# Designing a minibinder against a Lentzea DUF1203 protein

How does a small helical protein grip a surface rich in acidic side chains? At this site on a DUF1203 domain-containing protein from Lentzea, carboxylates lie among prolines and other nonpolar groups on strands and loops. A binder has to cover the nonpolar patches without leaving buried charges unpaired. Every structure and outcome described here is computed, and none has been measured.

Target sequence, possibly one domain of the protein: MRIHTVSPSDSFSDPGREYRASEPGVPLRCCLRKSLEAEPVWLFRYSPSSGKGPYAEVGPVFTHVDCPEAPSLDRLPVELLNNPRILRSYNAAGQIVDGEVAEPGSFDRAIAGLLNNPAIESVQVRSVSHGCFFFAVTRA

Starting binder, 72 residues: SREELIEEAKERLERLLGRELSEIEYGYAKAMILARIKGYSPEEIEEIRRRVRAYAEKKGKEEFYYAILKLN

In silico complex, binder last:
């Protein structure tokens, strides 16, 4: 699998971006780790879908201002997967194919099962309560 | 107060380093002090130190990491 994150530099595309001293435990989309209290973070609007259209969602993401560590791109970020998450599947045209909630301990199996379907190009991992984007997964 | 402890830590770090802290360095100083005020475990404190080290190594500023260690 290949994991796709949000770079802190993506914040420069949003003129409404905010600099914040973070609350503790915020999922950071750059390194796929949780923030420390007071850590400098960007909050900004981001669309993980590359194309335009009615399924291209824009929503809030947090990143470090200057990220200290690269994320792992070939294995799931366990730190962000201790809670149920939405798996939202997209086809090559950027349309939503399916959506399910996966539980801690099932993410590898659930994502691999989805990506085994050739109609699915990308699986977005999102929060359950607010649907916020965390990261995307594609076939390696 | 929390603000006073944070400012004291900032001033001590600046004396140890012989320069002003950047905004990001000040954020890490605050993170360390708040963790101590809130009684974080030794394991939680060590995770903060690891992230400070990773940042300092990336920026070529390892003296900041060593100064952080001196805050106890």
């Amino acid at each position: 699998m290949r994991i796709h994150t949000v770079s802190p530099s993506d914040s420069f595309s949003d003129p409404g971006r905010e600099y914040r001293a973070s609350e503790p435990g915020v999922p950071l989309r750059c390194c796929l780790r949780k923030s420390l209290e007071a850590e400098p973070v960007w909050l900004f609007r981001y669309s993980p879908s590359s194309g335009k259209g009615p399924y291209a969602e824009v929503g809030p993401v947090f990143t470090h201002v200057d990220c200290p560590e690269a994320p792992s791109l070939d294995r799931l970020p366990v730190e962000l997967l201790n809670n149920p998450r939405i798996l939202r599947s997209y086809n090559a045209a950027g349309q939503i194919v399916d959506g399910e909630v996966a539980e801690p301990g099932s993410f590898d199996r659930a994502i691999a099962g989805l990506l085994n379907n050739p109609a699915i190009e990308s699986v977005q991992v999102r929060s359950v309560s607010h649907g916020c984007f965390f990261f995307a997964v594609t076939r390696a | 107060s929390r603000e006073e402890l944070i400012e004291e830590a900032k001033e001590r770090l600046e004396r140890l380093l012989g320069r002003e802290l950047s905004e990001i360095e000040y954020g890490y100083a605050k993170a360390m002090i708040l963790a101590r005020i809130k009684g974080y475990s030794p394991e939680e404190i060590e995770e903060i130190r690891r992230r400070v080290r990773a940042y300092a190594e990336k920026k070529g500023k390892e003296e900041f990491y060593y100064a952080i260690l001196k805050l106890n």

In the starting model, binder helix 2 lies along target residues E37 to P40, while helix 3 meets target L36 and the loop around D66. Each variant is made from the running best and compared with it. Target residues are labelled as such; all others are the binder's.

## Helix 3 and its surroundings

A54I, in helix 3, gives a large predicted loss. The alanine touches target E69, and isoleucine also reaches target P68. However, R51 and K58 lose their packing on that proline, and K59 its packing on target D66. In this setting, the branched side chain seems to displace its neighbours.

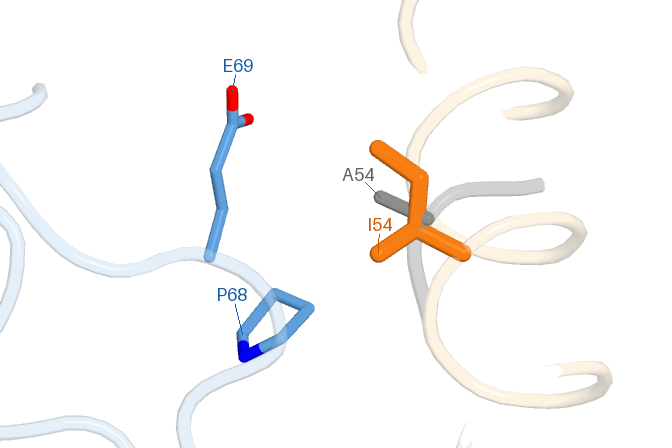
A54I beside target P68 and E69, with the old side chain gray, the new one orange and target residues blue. Here and below, any dashes link polar atoms that lie close in one sampled model; the discussion ignores those that don't recur across predictions.

With R51I, also in helix 3, predicted affinity falls. Arginine forms a salt bridge with target E39, hydrogen-bonds to the backbone of target K34 and packs on target L36 and P68. Isoleucine keeps only the L36 contact, presumably lacking both the reach and the charge for the rest.

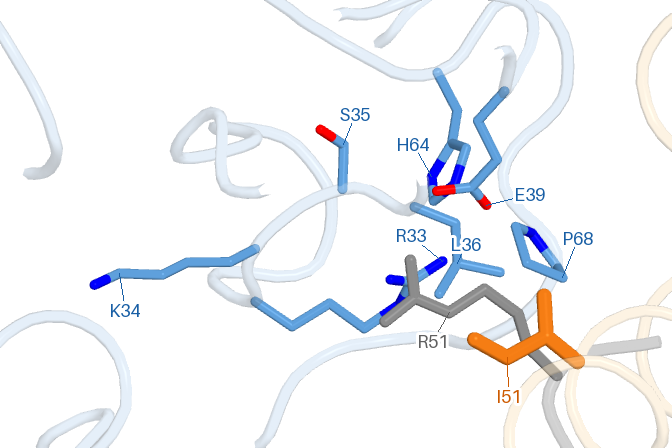
R51I among target residues including K34, L36, E39 and P68.

E47F ranks higher and becomes the running best. This helix 3 glutamate has no steady partner, whereas phenylalanine packs against target R33 and E69, plausibly using their aliphatic stems. The pose also shifts: R2 pairs with target E37, I24 reaches target Y19, and Y28 moves from target E39 to P40. R51 gives up its backbone hydrogen bond, and R50 no longer sits near the like charge of target R33. The benefit may come from this reseating as much as from the ring.

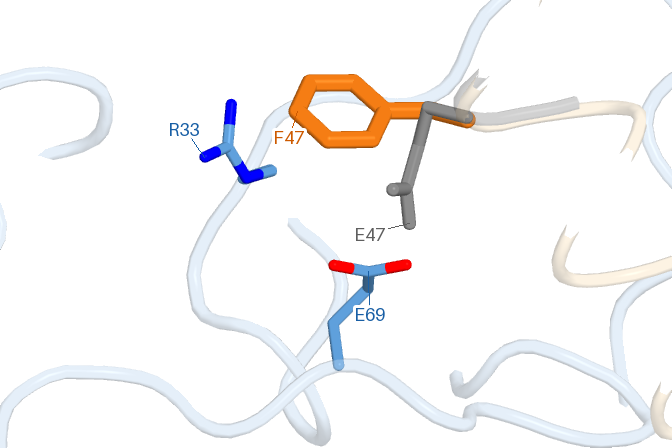
E47F with target R33 and E69, the old binder laid onto the new pose.

R36K, in helix 2, is predicted to be tolerated, with essentially no change in rank. Neither side chain makes steady contact with the target, and both are positive. The running best keeps its arginine.

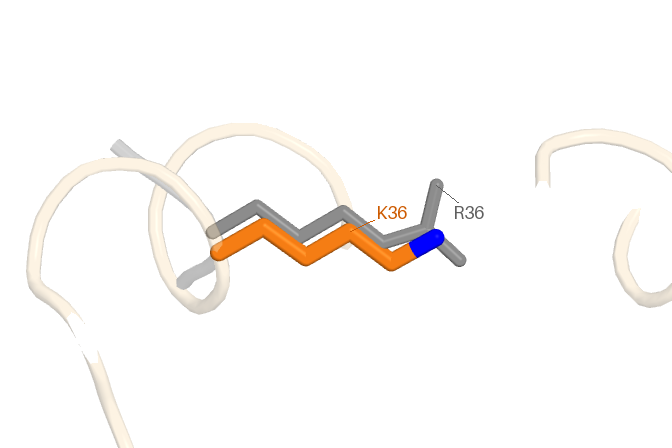
R36K, with no target residue close enough to be drawn.

R51Y brings a predicted loss. In the shifted pose, arginine pairs with target E39, hydrogen-bonds to target H64 and packs on H64 and P68. Tyrosine touches all of these and target E69, but makes neither polar bond. As with isoleucine, packing appears to be a poor substitute for the guanidinium group.

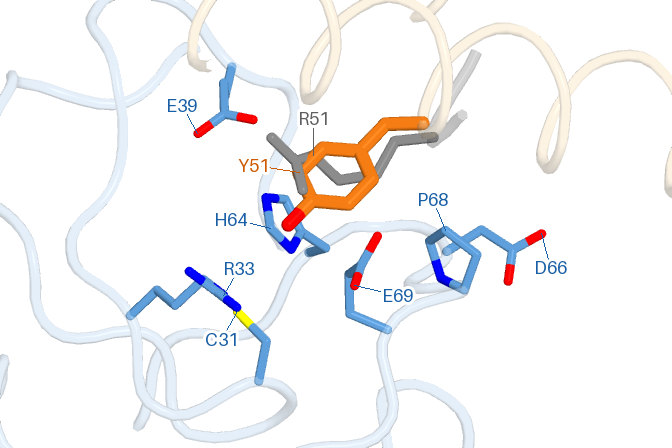
R51Y among target residues including E39, H64, P68 and E69.

## Across helices 2 and 3

Predicted affinity falls sharply with Y28E. The helix 2 tyrosine rests on target P40, and with glutamate the binder cannot be placed reliably. Removing a ring from the proline and adding negative charge near target D66 could both contribute.

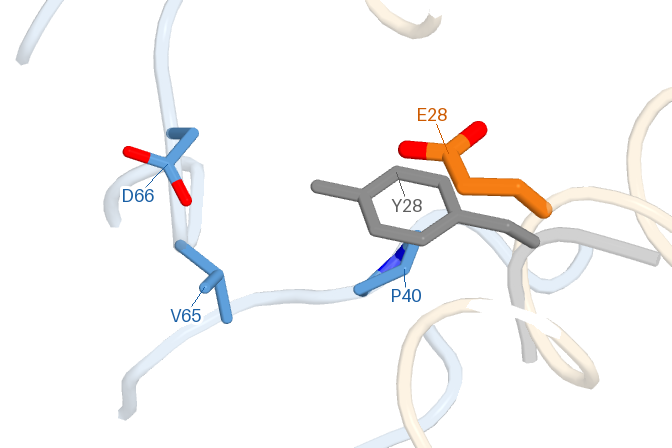
Y28E near target P40, V65 and D66.

K30N, F47Y and R50Y together rank far lower. Beforehand, K30 in helix 2 packs on target A38, F47 lies against target R33 and E69, and R50 in helix 3 only grazes target P68 and E69. The variant has no trustworthy pose, so the contacts cannot say which change is responsible.

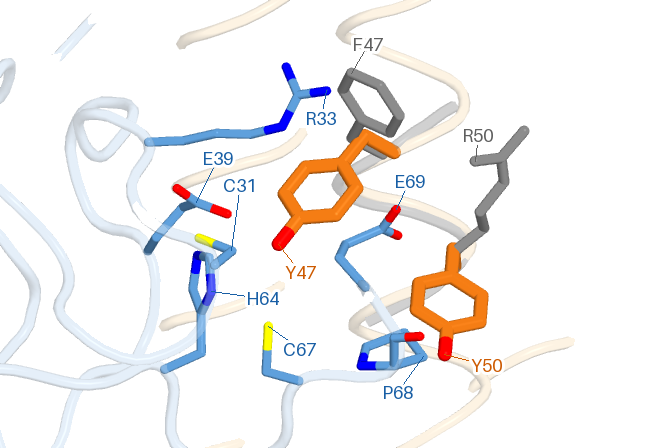
F47Y and R50Y near target R33, P68 and E69, the variant laid onto the earlier design's pose.

The combination of G27R, R51L and Y55H is predicted to be severely damaging. In helix 2, glycine hardly meets the target, while arginine packs on target Y19. In helix 3, histidine trades the tyrosine's contact with target V65 for packing and a hydrogen bond on D66. Leucine still touches target E39, H64 and P68, but loses the arginine's polar bonds. That fits the earlier results at position 51, although the blame cannot be divided here.

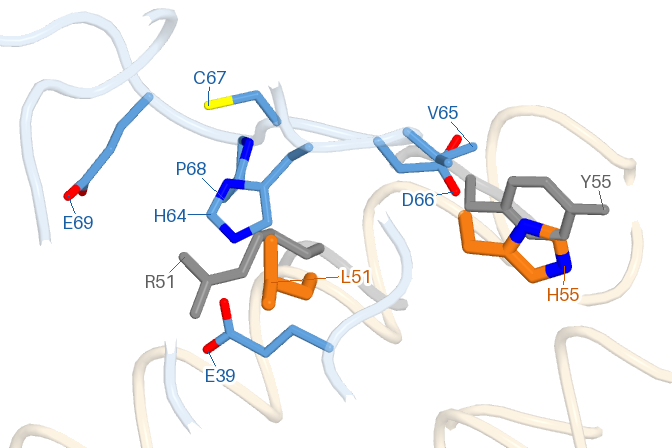
R51L and Y55H near target E39, H64, V65, D66 and P68.

K58L, in helix 3, produces a large predicted loss. Lysine lies against target D66 and forms a salt bridge with it; leucine merely brushes that loop. Some packing is gained elsewhere, but R2 lets go of target E37, and A31 of target A38 and E39. The charge pair probably helps hold the binder in register.

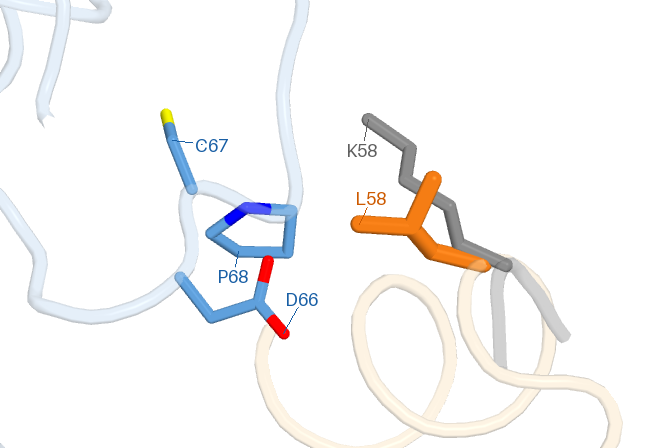
K58L beside target D66, C67 and P68, the old binder laid onto the new pose.

## Facing the target's Y19 and L36 to P40

I24E ranks far lower. This helix 2 isoleucine packs on target Y19 and P40, and the glutamate variant finds no convincing placement. Burying a carboxylate against those rings would likely cost its hydration with little in return.

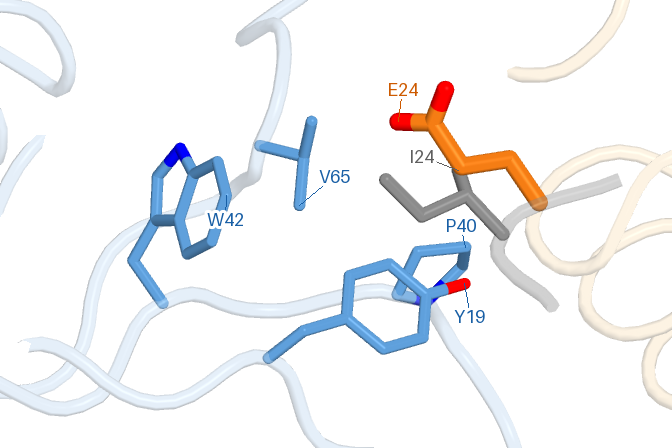
I24E with target Y19, P40, W42 and V65.

For E44F, in helix 3, predicted affinity drops steeply. Phenylalanine packs on target L36, which the glutamate scarcely reaches. Helix 2 rearranges, however: I24 leaves target Y19 for V65, Y28 leaves target P40 for E39, and A31 loses target A38. The new local contact seems to come at the expense of a better overall fit.

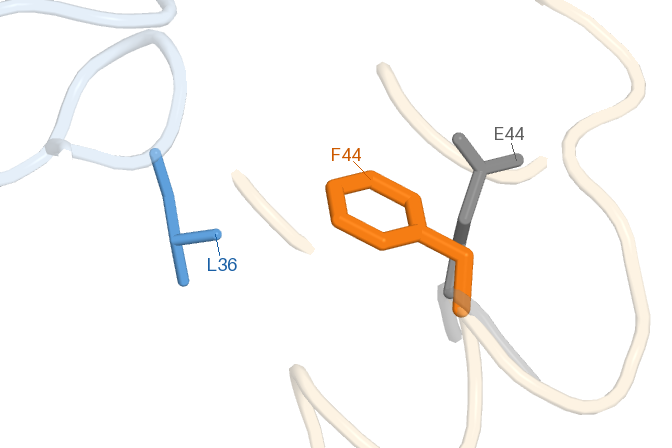
E44F beside target L36, the old binder laid onto the new pose.

L34G is predicted to be very damaging. Leucine packs on target E37, and without it the model cannot settle on a pose. Glycine removes that contact and may also loosen helix 2, since it favors helices poorly.

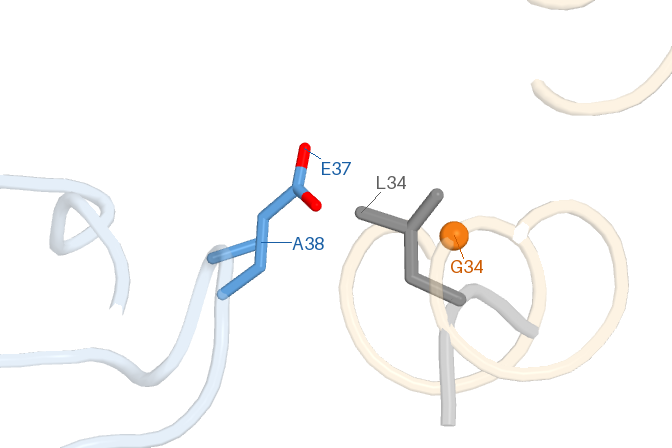
L34G next to target E37 and A38.

Combining R2V, Y28W and L34F gives a large predicted loss. The changes remove helix 1's salt bridge to target E37 and enlarge the side chains resting on target P40 and E37. No dependable pose emerges, so crowding and the lost charge both remain possible causes.

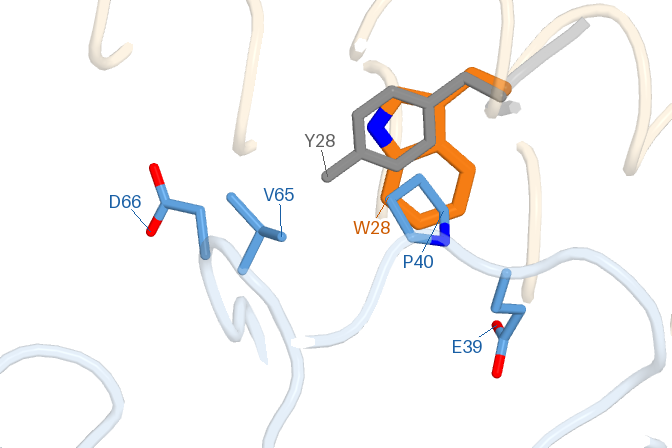
Y28W near target E39, P40, V65 and D66.

E23F, K38Y and K58H together rank far lower. In the running best, E23 in helix 2 packs on target Y19, K38 in the same helix pairs with target E37, and K58 with target D66. The variant's placement is uncertain. Replacing both lysines against an acidic surface is a plausible cause, though only position 58 has been tested alone, and with a different residue.

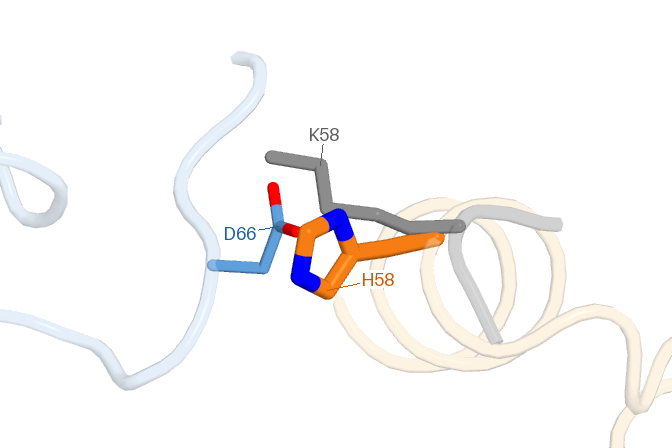
K58H beside target D66, the variant laid onto the earlier design's pose.

R2K, G27D and A54I yield a predicted gain, and all three pass into the running best. Lysine only skims target E37, losing the arginine's salt bridge. Aspartate, where glycine offered almost nothing, hydrogen-bonds to target Y19 and packs on A21. Isoleucine extends the alanine's contact with target P68 to D66, which R51 now also touches, while Y55 leaves target V65. No single change can be credited. A54I alone ranked far lower in the starting design, so its effect may depend on the shifted pose or on its companions.

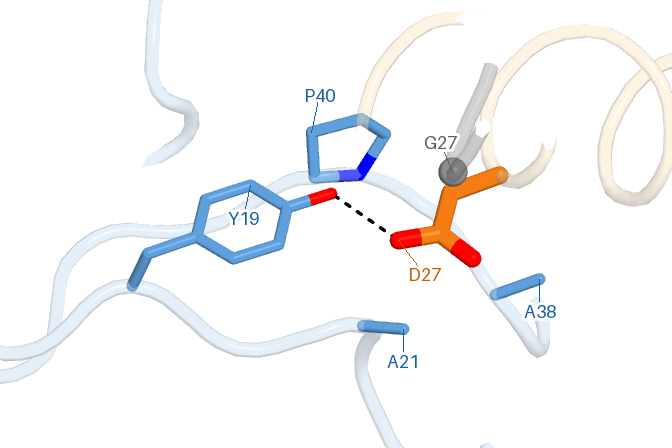
G27D with target Y19, A21, A38 and P40.

Y40V, in the loop between helices 2 and 3, is predicted to be advantageous and is carried forward. Tyrosine packs on target L36, whereas valine is almost out of reach. F47 gains contacts with target C31 and P68, while R51 loses a salt bridge to target E69. Less bulk in the loop may let helix 3 settle differently, though the contacts do not establish this.

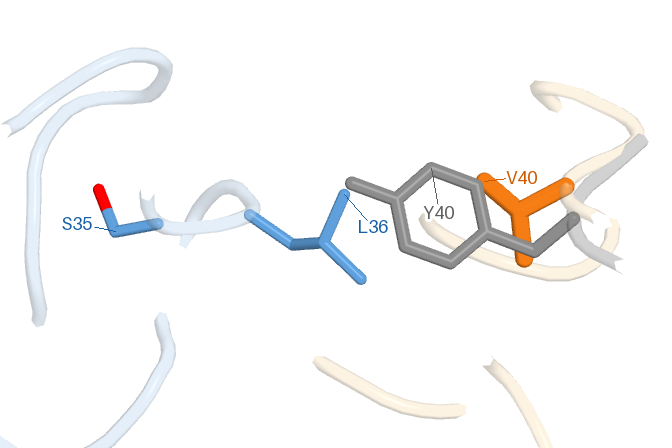
Y40V near target S35 and L36.

## The whole interface

The best design carries R2K, G27D, Y40V, E47F and A54I. It ranks far higher than the start, and its interface is predicted with confidence.

Its sequence: SKEELIEEAKERLERLLGRELSEIEYDYAKAMILARIKGVSPEEIEFIRRRVRIYAEKKGKEEFYYAILKLN

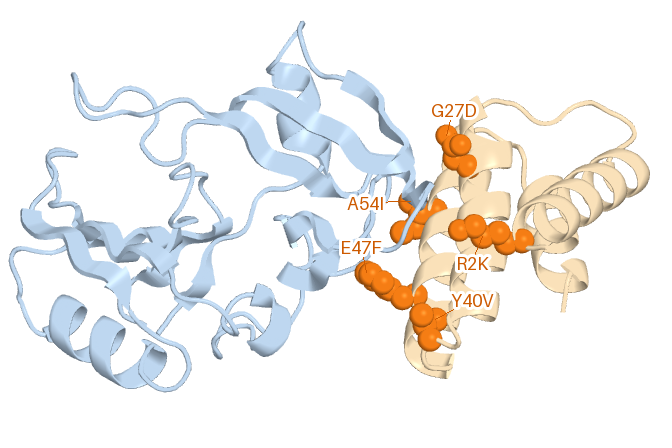
The final complex, with the target pale blue, the binder pale orange and side chains that differ from the start as orange spheres.

On helix 2, the predictions favor nonpolar packing: isoleucine at 24 against target Y19 and P40, tyrosine at 28 on P40, and leucine at 34 on target E37. K30 and A31 cover target A38. Aspartate at 27 offers a hydrogen bond to target Y19, though its own contribution is untested.

On helix 3, they favor phenylalanine at 47 against target C31, R33, H64 and P68, along with long, positive side chains: arginine at 51 for target E39 and H64, and lysine at 58 for target D66. I48 covers target L36, and isoleucine at 54 fits against target D66 and P68 in the final context. In the loop, valine at 40 is preferred to tyrosine.

The predictions argue against glutamate at 24 or 28, glycine at 34, phenylalanine at 44, and uncharged replacements at 51 or 58. Added bulk appears to help only where the rest of the binder can stay well seated.